# Maturing a Nanobody Against a RidA Family Protein, Round by Round

The target is a RidA family protein; the sequence shown may be one domain of it.

Target sequence: MKFVQTEKAPSAIGPYSQAAVVNGMVYTSGQIALTPQGSDELLREDVGVQAVRVLENLKAVLEEAGSSMENVVKTTIFLADMDSFGTVNEVYEKAFGDHKPARSTVAVKTLPKNALVEIDAVALLNDYSY

Starting nanobody (VHH), numbered sequentially from its first residue: QVQLVESGGGSVQAGGSLRLSCAASGSISSSAVLGWFRQAPGKEREGVAALIWYYELTYYANSVKGRFTVSLDNAKNTVYLQMNSLKPEDTALYYCAAYEPLPGRLLKEKNYDYWGQGTQVTVSA

The predicted pose of the binder on its target:
Amino acid sequence: MKFVQTEKAPSAIGPYSQAAVVNGMVYTSGQIALTPQGSDELLREDVGVQAVRVLENLKAVLEEAGSSMENVVKTTIFLADMDSFGTVNEVYEKAFGDHKPARSTVAVKTLPKNALVEIDAVALLNDYSY
Amino acid sequence: QVQLVESGGGSVQAGGSLRLSCAASGSISSSAVLGWFRQAPGKEREGVAALIWYYELTYYANSVKGRFTVSLDNAKNTVYLQMNSLKPEDTALYYCAAYEPLPGRLLKEKNYDYWGQGTQVTVSA
Repeated sequence: MKFVQTEKAPSAIGPYSQAAVVNGMVYTSGQIALTPQGSDELLREDVGVQAVRVLENLKAVLEEAGSSMENVVKTTIFLADMDSFGTVNEVYEKAFGDHKPARSTVAVKTLPKNALVEIDAVALLNDYSY
Repeated sequence: QVQLVESGGGSVQAGGSLRLSCAASGSISSSAVLGWFRQAPGKEREGVAALIWYYELTYYANSVKGRFTVSLDNAKNTVYLQMNSLKPEDTALYYCAAYEPLPGRLLKEKNYDYWGQGTQVTVSA
């Protein structure tokens, strides 16, 4: 089992890793709109901006792990409000392009630091072979 | 290196419209953010609008929301600021600016690395 760490995404601020790699699979922690330097200033922006930062953070973690957005198998989207679904979905579509991983989307009571969106991913390694 | 050139400034009467252009050249990442800023005489420079290039996501200061629109012509590497229902208080030197990747708040000038020379907009009563 390998744990992933990159400065191109927000450092872990608690007892977790940015991702774990095991059996050809990458499991990311949930990402909120912190900058790679740890700033929370984007959490005051609307959910579209937050979604961009979240997906850019996920991309950086996946690439450091030896994966990519194109190798994502499953995403989970946590929303502070389901009314944000349309906006988040538009940003998400741009981030994945023609790739359509499995997905769950839910609204939750509260997200860390009162973020508006959090996303995690499960992915295959780029060189995964069966 | 990124170079930014604004154009389209001029004089109009209150209630009129202008369209500013920001032509970008050099190496710009598709994740770049382009912002419009303005500085009125005797005032600090303030953020007006922003576009996240790849996501085509737009943001506006409250003072211009509903009157100004940002758009992108990707083929020309040009961002436009359409300014409608102009008021005398919109009189300012308008700058386009860019940074990459998205590191912070969109309307904060300290987050922008590249700046154009500015184009003057004058709105008369």

All structures and outcomes below were computed from models and their interface scores; none was measured by experiment.

## 1. R105K

The first change, R105K, replaced arginine with lysine in CDR3 of the binder. It ranked about level with the starting design, so the starting design remained the incumbent.

In the incumbent, R105 formed a salt bridge with the target's E45, packed against E41 and E45, and made a hydrogen bond to E41 through its own backbone. It also sat near the target's R44, a like charge. K105 kept the backbone bond, the packing on E41 and the uneasy closeness to R44, but lost its contacts with E45. Elsewhere, the binder's S31 came to rest against the target's E56. Lysine preserves the positive charge, which may be why so little changed in the prediction.

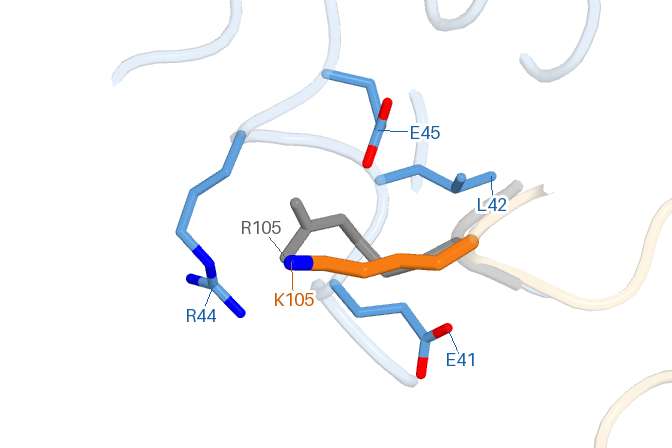
Close-up of R105K, with the old side chain in gray, the new one in orange and the target's E41, L42, R44 and E45 in blue. Throughout, dashed lines are the polar contacts of just the one model drawn; the text counts only contacts that most of the models share.

## 2. Y54F + Y55F

This round changed two neighboring tyrosines in CDR2 to phenylalanine, Y54F + Y55F. By the model, the double variant was far less likely to bind, and the incumbent stayed in place.

Y54 had packed on the target's K94 and used its side chain to hydrogen-bond to that residue's backbone. Y55 had packed among V52, V91, K94 and A95 and hydrogen-bonded to E56. For the variant, the model settled on no dependable placement, so its new contacts cannot be read. Phenylalanine keeps the aromatic ring but lacks the hydroxyl group, so lost hydrogen bonding is a likely reason. The pair was changed together, and the cost cannot be divided between the two positions.

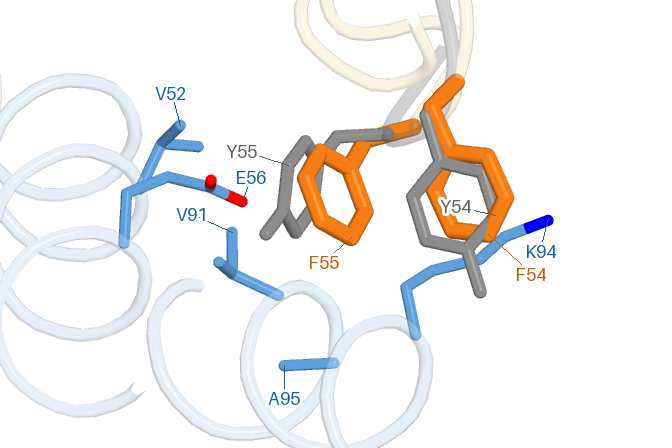
Close-up of Y54F + Y55F laid onto the earlier design's pose, with the target's V52, E56, V91, K94 and A95.

## 3. L106Y + N111K

Two CDR3 positions changed next: L106Y + N111K. The result was inferior by the score, and by a large margin, so the starting design was kept.

The incumbent's L106 packed on the target's V49, while N111 made only slight contact with E41. The variant gave no trustworthy pose, which leaves its contacts unknown. Tyrosine is bulkier and more polar than leucine, so it may have suited the space beside V49 poorly. Still, this pair alone could not show which change did the harm.

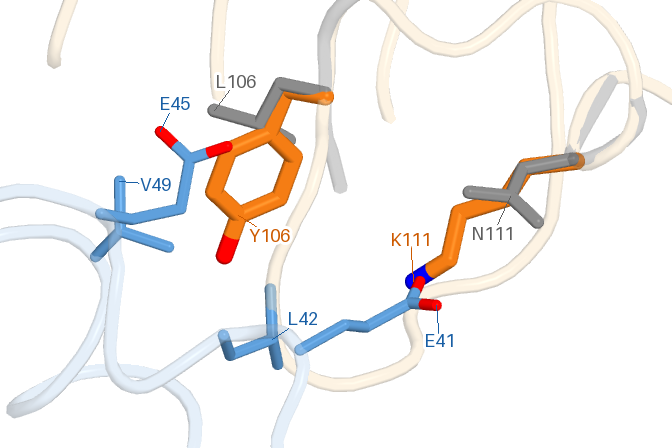
Close-up of L106Y + N111K laid onto the earlier design's pose, with the target's E41, L42, E45 and V49.

## 4. N111Y

Here the change was N111Y, a larger, aromatic residue near the end of CDR3. It was neither superior nor inferior by the score to any meaningful degree, and the incumbent did not change.

N111 had only grazed the target's E41. Y111 packed on E41 and hydrogen-bonded to it, and the binder's S31 gained packing on E56. Against that, L102 lost its backbone hydrogen bond to the target's R53, and R105 no longer packed on E41. The gains may simply have been offset by these losses.

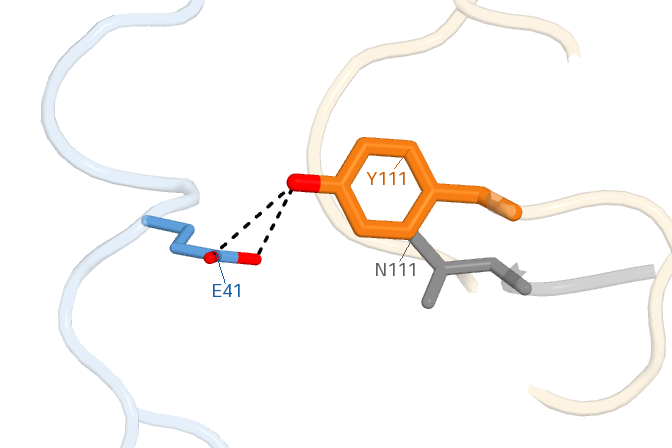
Close-up of N111Y beside the target's E41.

## 5. L106R

The change L106R put a long, positively charged side chain at a CDR3 position held by leucine. It ranked far lower than the incumbent, which was retained.

L106 had packed on the target's V49, a nonpolar residue. With arginine there, the model again offered no reliable pose, so no replacement contacts can be described. A charged group is a poor substitute for leucine against valine, which probably accounts for the drop. Because this change was made alone, it shows that position 106 was sensitive in the predictions.

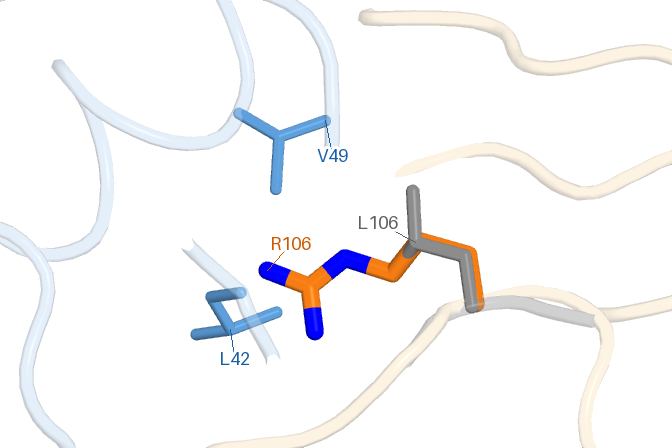
Close-up of L106R laid onto the earlier design's pose, with the target's L42 and V49.

## 6. R105P + N111E

This round combined R105P + N111E, both in CDR3. The pair was about as likely to bind as the incumbent, by the model, and was not carried forward.

P105 still packed on the target's E41 but gave up the backbone hydrogen bond to E41 and the salt bridge with E45. E111 placed a negative charge near E41, which is also negative. Meanwhile, the binder's P103 gained packing on the target's V52 and R53, and L102 lost its packing on V52. The new contacts at P103 may have compensated for what was lost, though the contacts alone do not settle it.

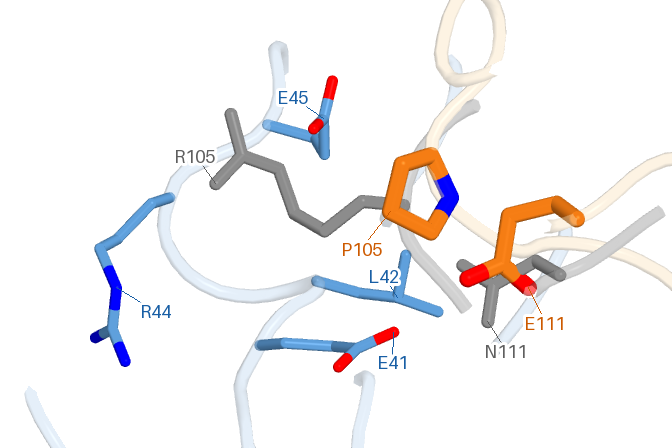
Close-up of R105P + N111E, with the target's E41, L42, R44 and E45.

## 7. P103L

The change P103L swapped proline for leucine in CDR3. It was superior by the score, by a large margin, and became the new incumbent.

P103 had made only marginal contact with the target's T35 and E41, whereas L103 packed on T35. Other binder residues gained contacts too: S31 packed on E56, L102 on V49, and R105 on R44. Leucine's larger nonpolar side chain probably offers more surface for packing than proline's, and the gains around it may have added to the effect.

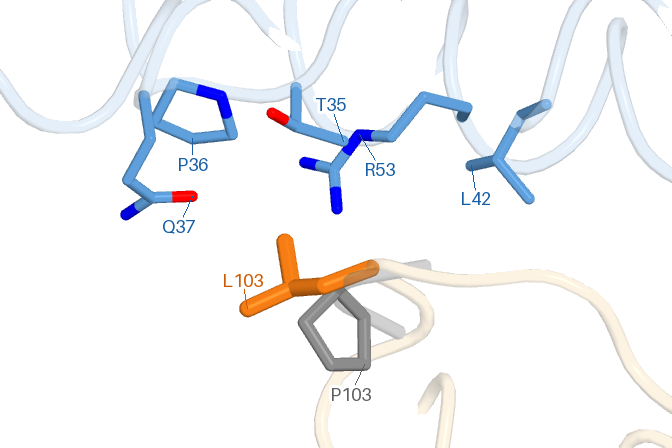
Close-up of P103L, with the target's T35, P36, Q37, L42 and R53.

## 8. L102V + R105H

Built on the P103L design, this round made two CDR3 changes, L102V + R105H. The variant ranked much lower, and the incumbent stood.

L102 had packed on the target's L42, V49 and V52, with a backbone hydrogen bond to R53. V102 kept only the backbone bond. R105 had packed on E41, R44 and E45 and held a salt bridge with E45; H105 packed on E45 alone, with a backbone hydrogen bond to E41. The binder's Y55 gained packing on E56, but L106 lost both its packing on E45 and its backbone bond there. Valine is smaller than leucine, so lost nonpolar packing is one plausible cause, although the two changes were not separated here.

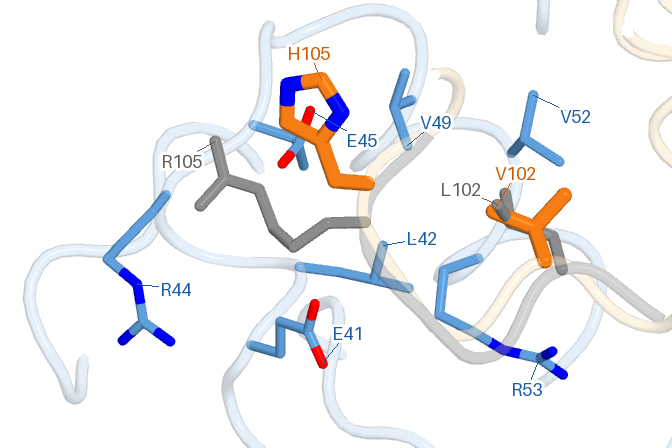
Close-up of L102V + R105H, with the target's E41, L42, R44, E45, V49, V52 and R53.

## 9. L102I + R105K

The same two positions were changed again, this time as L102I + R105K. By the model, this version was far less likely to bind than the incumbent, which was kept.

I102 retained the backbone hydrogen bond to the target's R53 but none of leucine's packing on L42, V49 and V52. K105 packed on E41 and made a backbone hydrogen bond to it, without the salt bridge to E45. L106 again lost its contacts with E45. Isoleucine is as nonpolar as leucine but branches differently, so side-chain shape may matter at 102; the paired change leaves that uncertain.

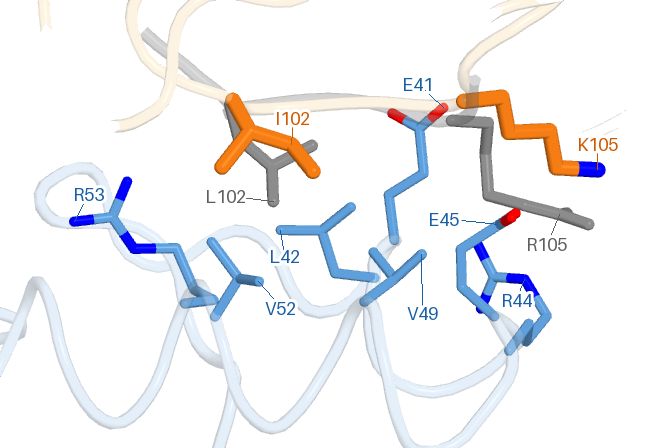
Close-up of L102I + R105K, with the target's E41, L42, R44, E45, V49, V52 and R53.

## 10. R105H

R105H was then tried alone. It proved inferior by the score, though less severely than when paired with L102V, and the P103L design remained the incumbent.

H105 kept packing on the target's E45 but lost the salt bridge with it, along with the packing on E41 and R44. Around it, Y55 gained packing on E56 and L57 gained packing on V49, while Y54 lost packing on K94, L57 lost packing on V91, and L106 lost its backbone hydrogen bond to E45. Histidine is smaller than arginine and often uncharged, which likely weakened its pairing with E45. The deeper drop for the earlier pair suggests that L102V added harm of its own.

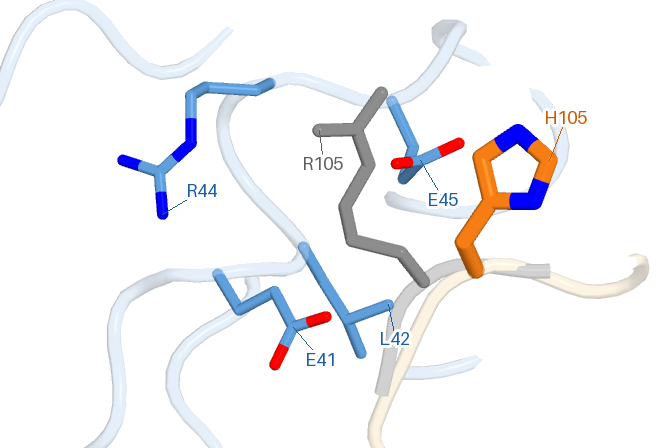
Close-up of R105H, with the target's E41, L42, R44 and E45.

## 11. Y55L

In CDR2, the change Y55L replaced an aromatic residue with an aliphatic one. It ranked far lower, so nothing was carried forward.

Y55 had packed on the target's V52, V91, K94 and A95 and hydrogen-bonded to E56. No dependable pose emerged for L55, so its contacts remain unknown. Leucine has neither the aromatic ring nor the hydroxyl group, and losing both probably explains the result. This single change showed that Y55 itself mattered to the prediction.

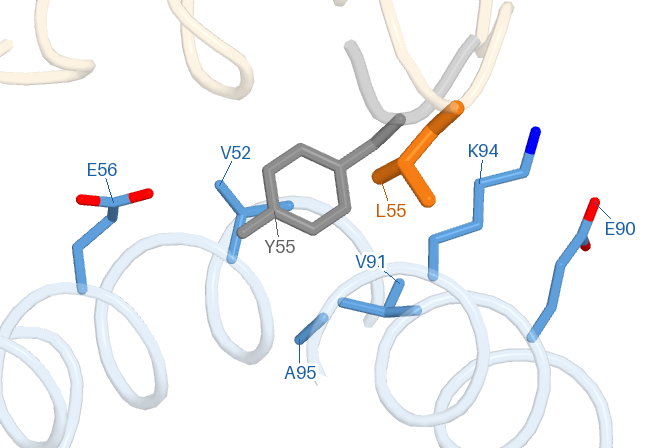
Close-up of Y55L, with the target's V52, E56, E90, V91, K94 and A95.

## 12. Y99V + E109P

Two CDR3 residues changed together in this round: Y99V + E109P. The pair was more likely to bind, by the model, and replaced the P103L design as the incumbent, with P103L retained.

Neither position had a lasting contact with the target before or after the change. The only recorded difference at the interface was a loss: the binder's S31 no longer packed on E56. The contacts therefore do not explain the improvement. An effect on the loop's own shape is possible but unproven, and the credit cannot be assigned to either change.

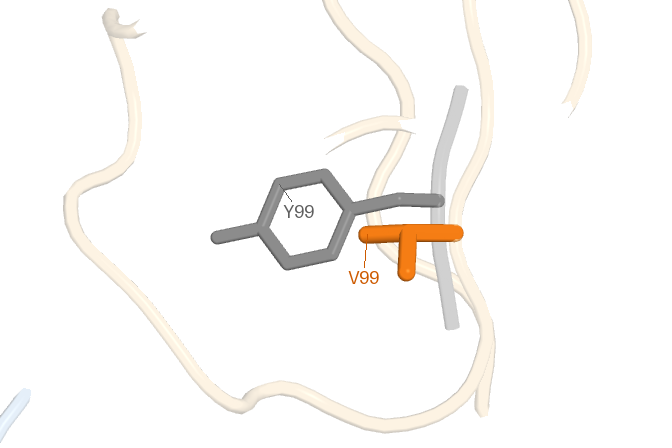
Close-up of Y99V, which has no target residue close enough to be drawn.

## 13. S31I + Y54D

This round paired a CDR1 change with one in CDR2, S31I + Y54D. The result ranked lower than the incumbent, which was left unchanged.

Position 31 had no steady contact with the target in either version. Y54, however, had packed on the target's K94 and hydrogen-bonded to its backbone, while D54 hardly met K94 at all. L57 also lost its packing on G48. Aspartate's negative charge might seem suited to lysine, but its small side chain probably could not replace tyrosine's contacts. S31I may still have contributed.

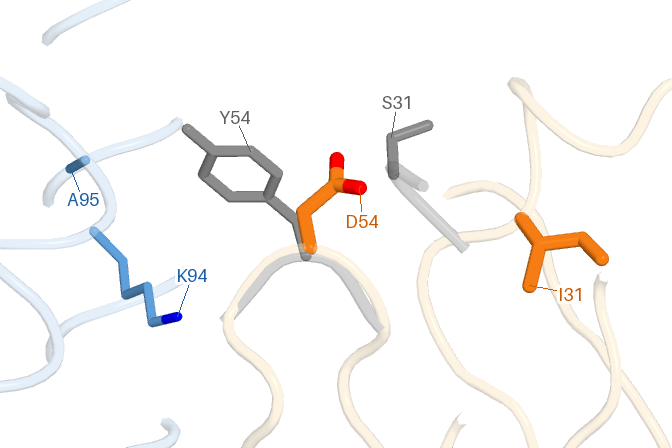
Close-up of S31I + Y54D, with the target's K94 and A95.

## 14. L57D + L106F

The next changes, L57D + L106F, fell in CDR2 and CDR3. Together they were inferior by the score, by a wide margin, and the incumbent held.

L57 had packed on the target's G48 and V91. L106 had packed on E45 and hydrogen-bonded to it through its backbone. The variant had no reliable pose from which to read new contacts. A charged aspartate is a poor match for nonpolar V91, a likely part of the problem, but the share owed to L106F is unknown.

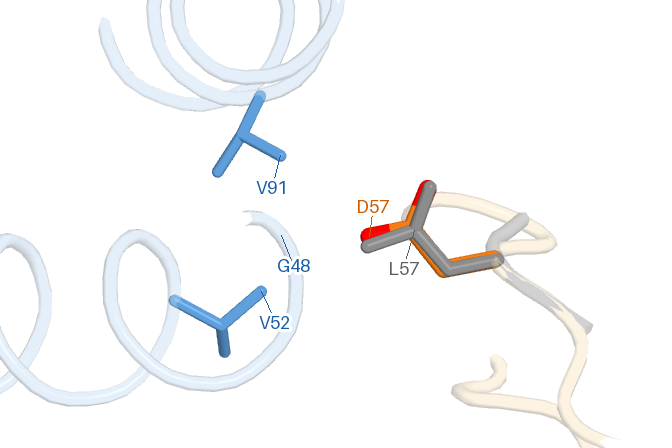
Close-up of L57D laid onto the earlier design's pose, with the target's G48, V52 and V91.

## 15. P101E

P101E introduced a negative charge in CDR3. It ranked about even with the incumbent and was not adopted.

P101 had made only a glancing contact with the target's R53; E101 formed a salt bridge with it. Opposite charges make that contact sensible, yet it brought no predicted advantage. The recorded contacts do not show what cancelled the gain.

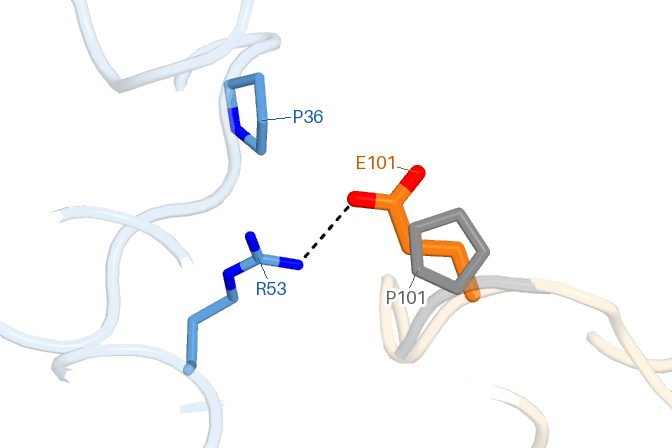
Close-up of P101E, with the target's P36 and R53.

## 16. R105L + L106N

This round changed adjacent CDR3 residues, R105L + L106N. By the model, the variant was much less likely to bind, and the incumbent was kept.

L105 packed on the target's V49 but lost R105's salt bridge with E45 and its packing on E41, R44 and E45. N106 had no steady contact, where L106 had held E45. New contacts did appear: S30 hydrogen-bonded to E56, S31 packed on E56, and L102 packed on R53. But Y59 lost its hydrogen bond to V49's backbone, and L102 lost both its packing on V49 and its backbone bond to R53. Replacing a charged residue with a nonpolar one beside E45 probably hurt, though the pair cannot be untangled.

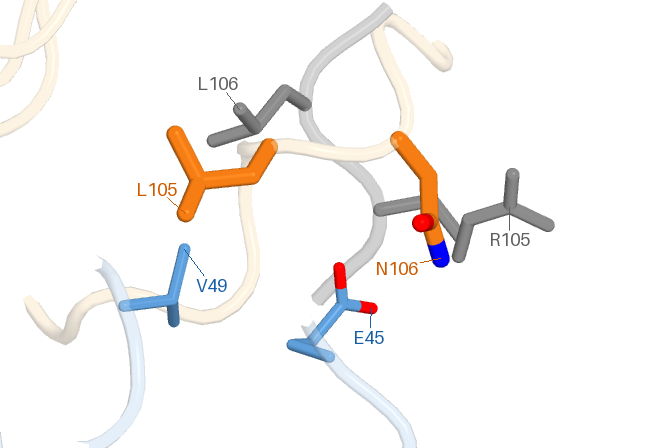
Close-up of R105L + L106N, with the old binder laid onto the new pose and the target's E45 and V49.

## The Final Design

The overall best was the design from round 12: the starting nanobody with P103L, Y99V and E109P. It ranked far higher than the start, with a confidently predicted interface.

Final nanobody: QVQLVESGGGSVQAGGSLRLSCAASGSISSSAVLGWFRQAPGKEREGVAALIWYYELTYYANSVKGRFTVSLDNAKNTVYLQMNSLKPEDTALYYCAAVEPLLGRLLKPKNYDYWGQGTQVTVSA

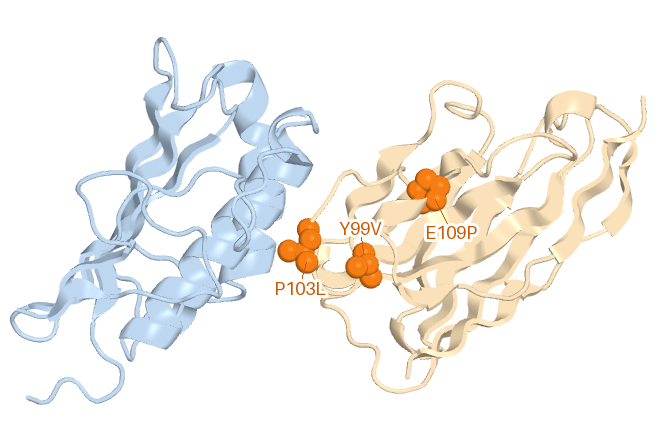
The whole final complex, with the target in pale blue, the binder in pale orange and the side chains that differ from the start as orange spheres.

## What This Target Wants From a Binder

The predictions favor a CDR2 that keeps its tyrosines. Y55 is the clearest case: leucine there, tried alone, was far worse, and its modelled contacts combine packing on V52, V91, K94 and A95 with a hydrogen bond to E56. Y54 meets K94, and both variants that changed it fell, though always alongside another change. L57 suits the nonpolar surface near V91; aspartate there is best avoided, with the caution that it was tested only in a pair.

In CDR3, the predictions favor leucine at 102, 103 and 106. L103 has the strongest support, since P103L alone brought a large gain. At 102, valine and isoleucine both lost packing on L42, V49 and V52, but each came with a change at 105. At 106, arginine alone was far worse, and tyrosine, phenylalanine and asparagine failed in pairs, so leucine is the safest choice.

Position 105 depends on its surroundings. Lysine, and proline paired with N111E, were tolerated in the starting design, but once L103 was present, histidine alone was worse. Arginine, facing E41 and E45, is therefore the favored choice in the final design.

Extra polar contacts deserve caution: N111Y gained a hydrogen bond to E41 and P101E a salt bridge with R53, yet neither improved the ranking. And Y99V + E109P helped without touching the target, a reminder that contacts do not account for every predicted gain.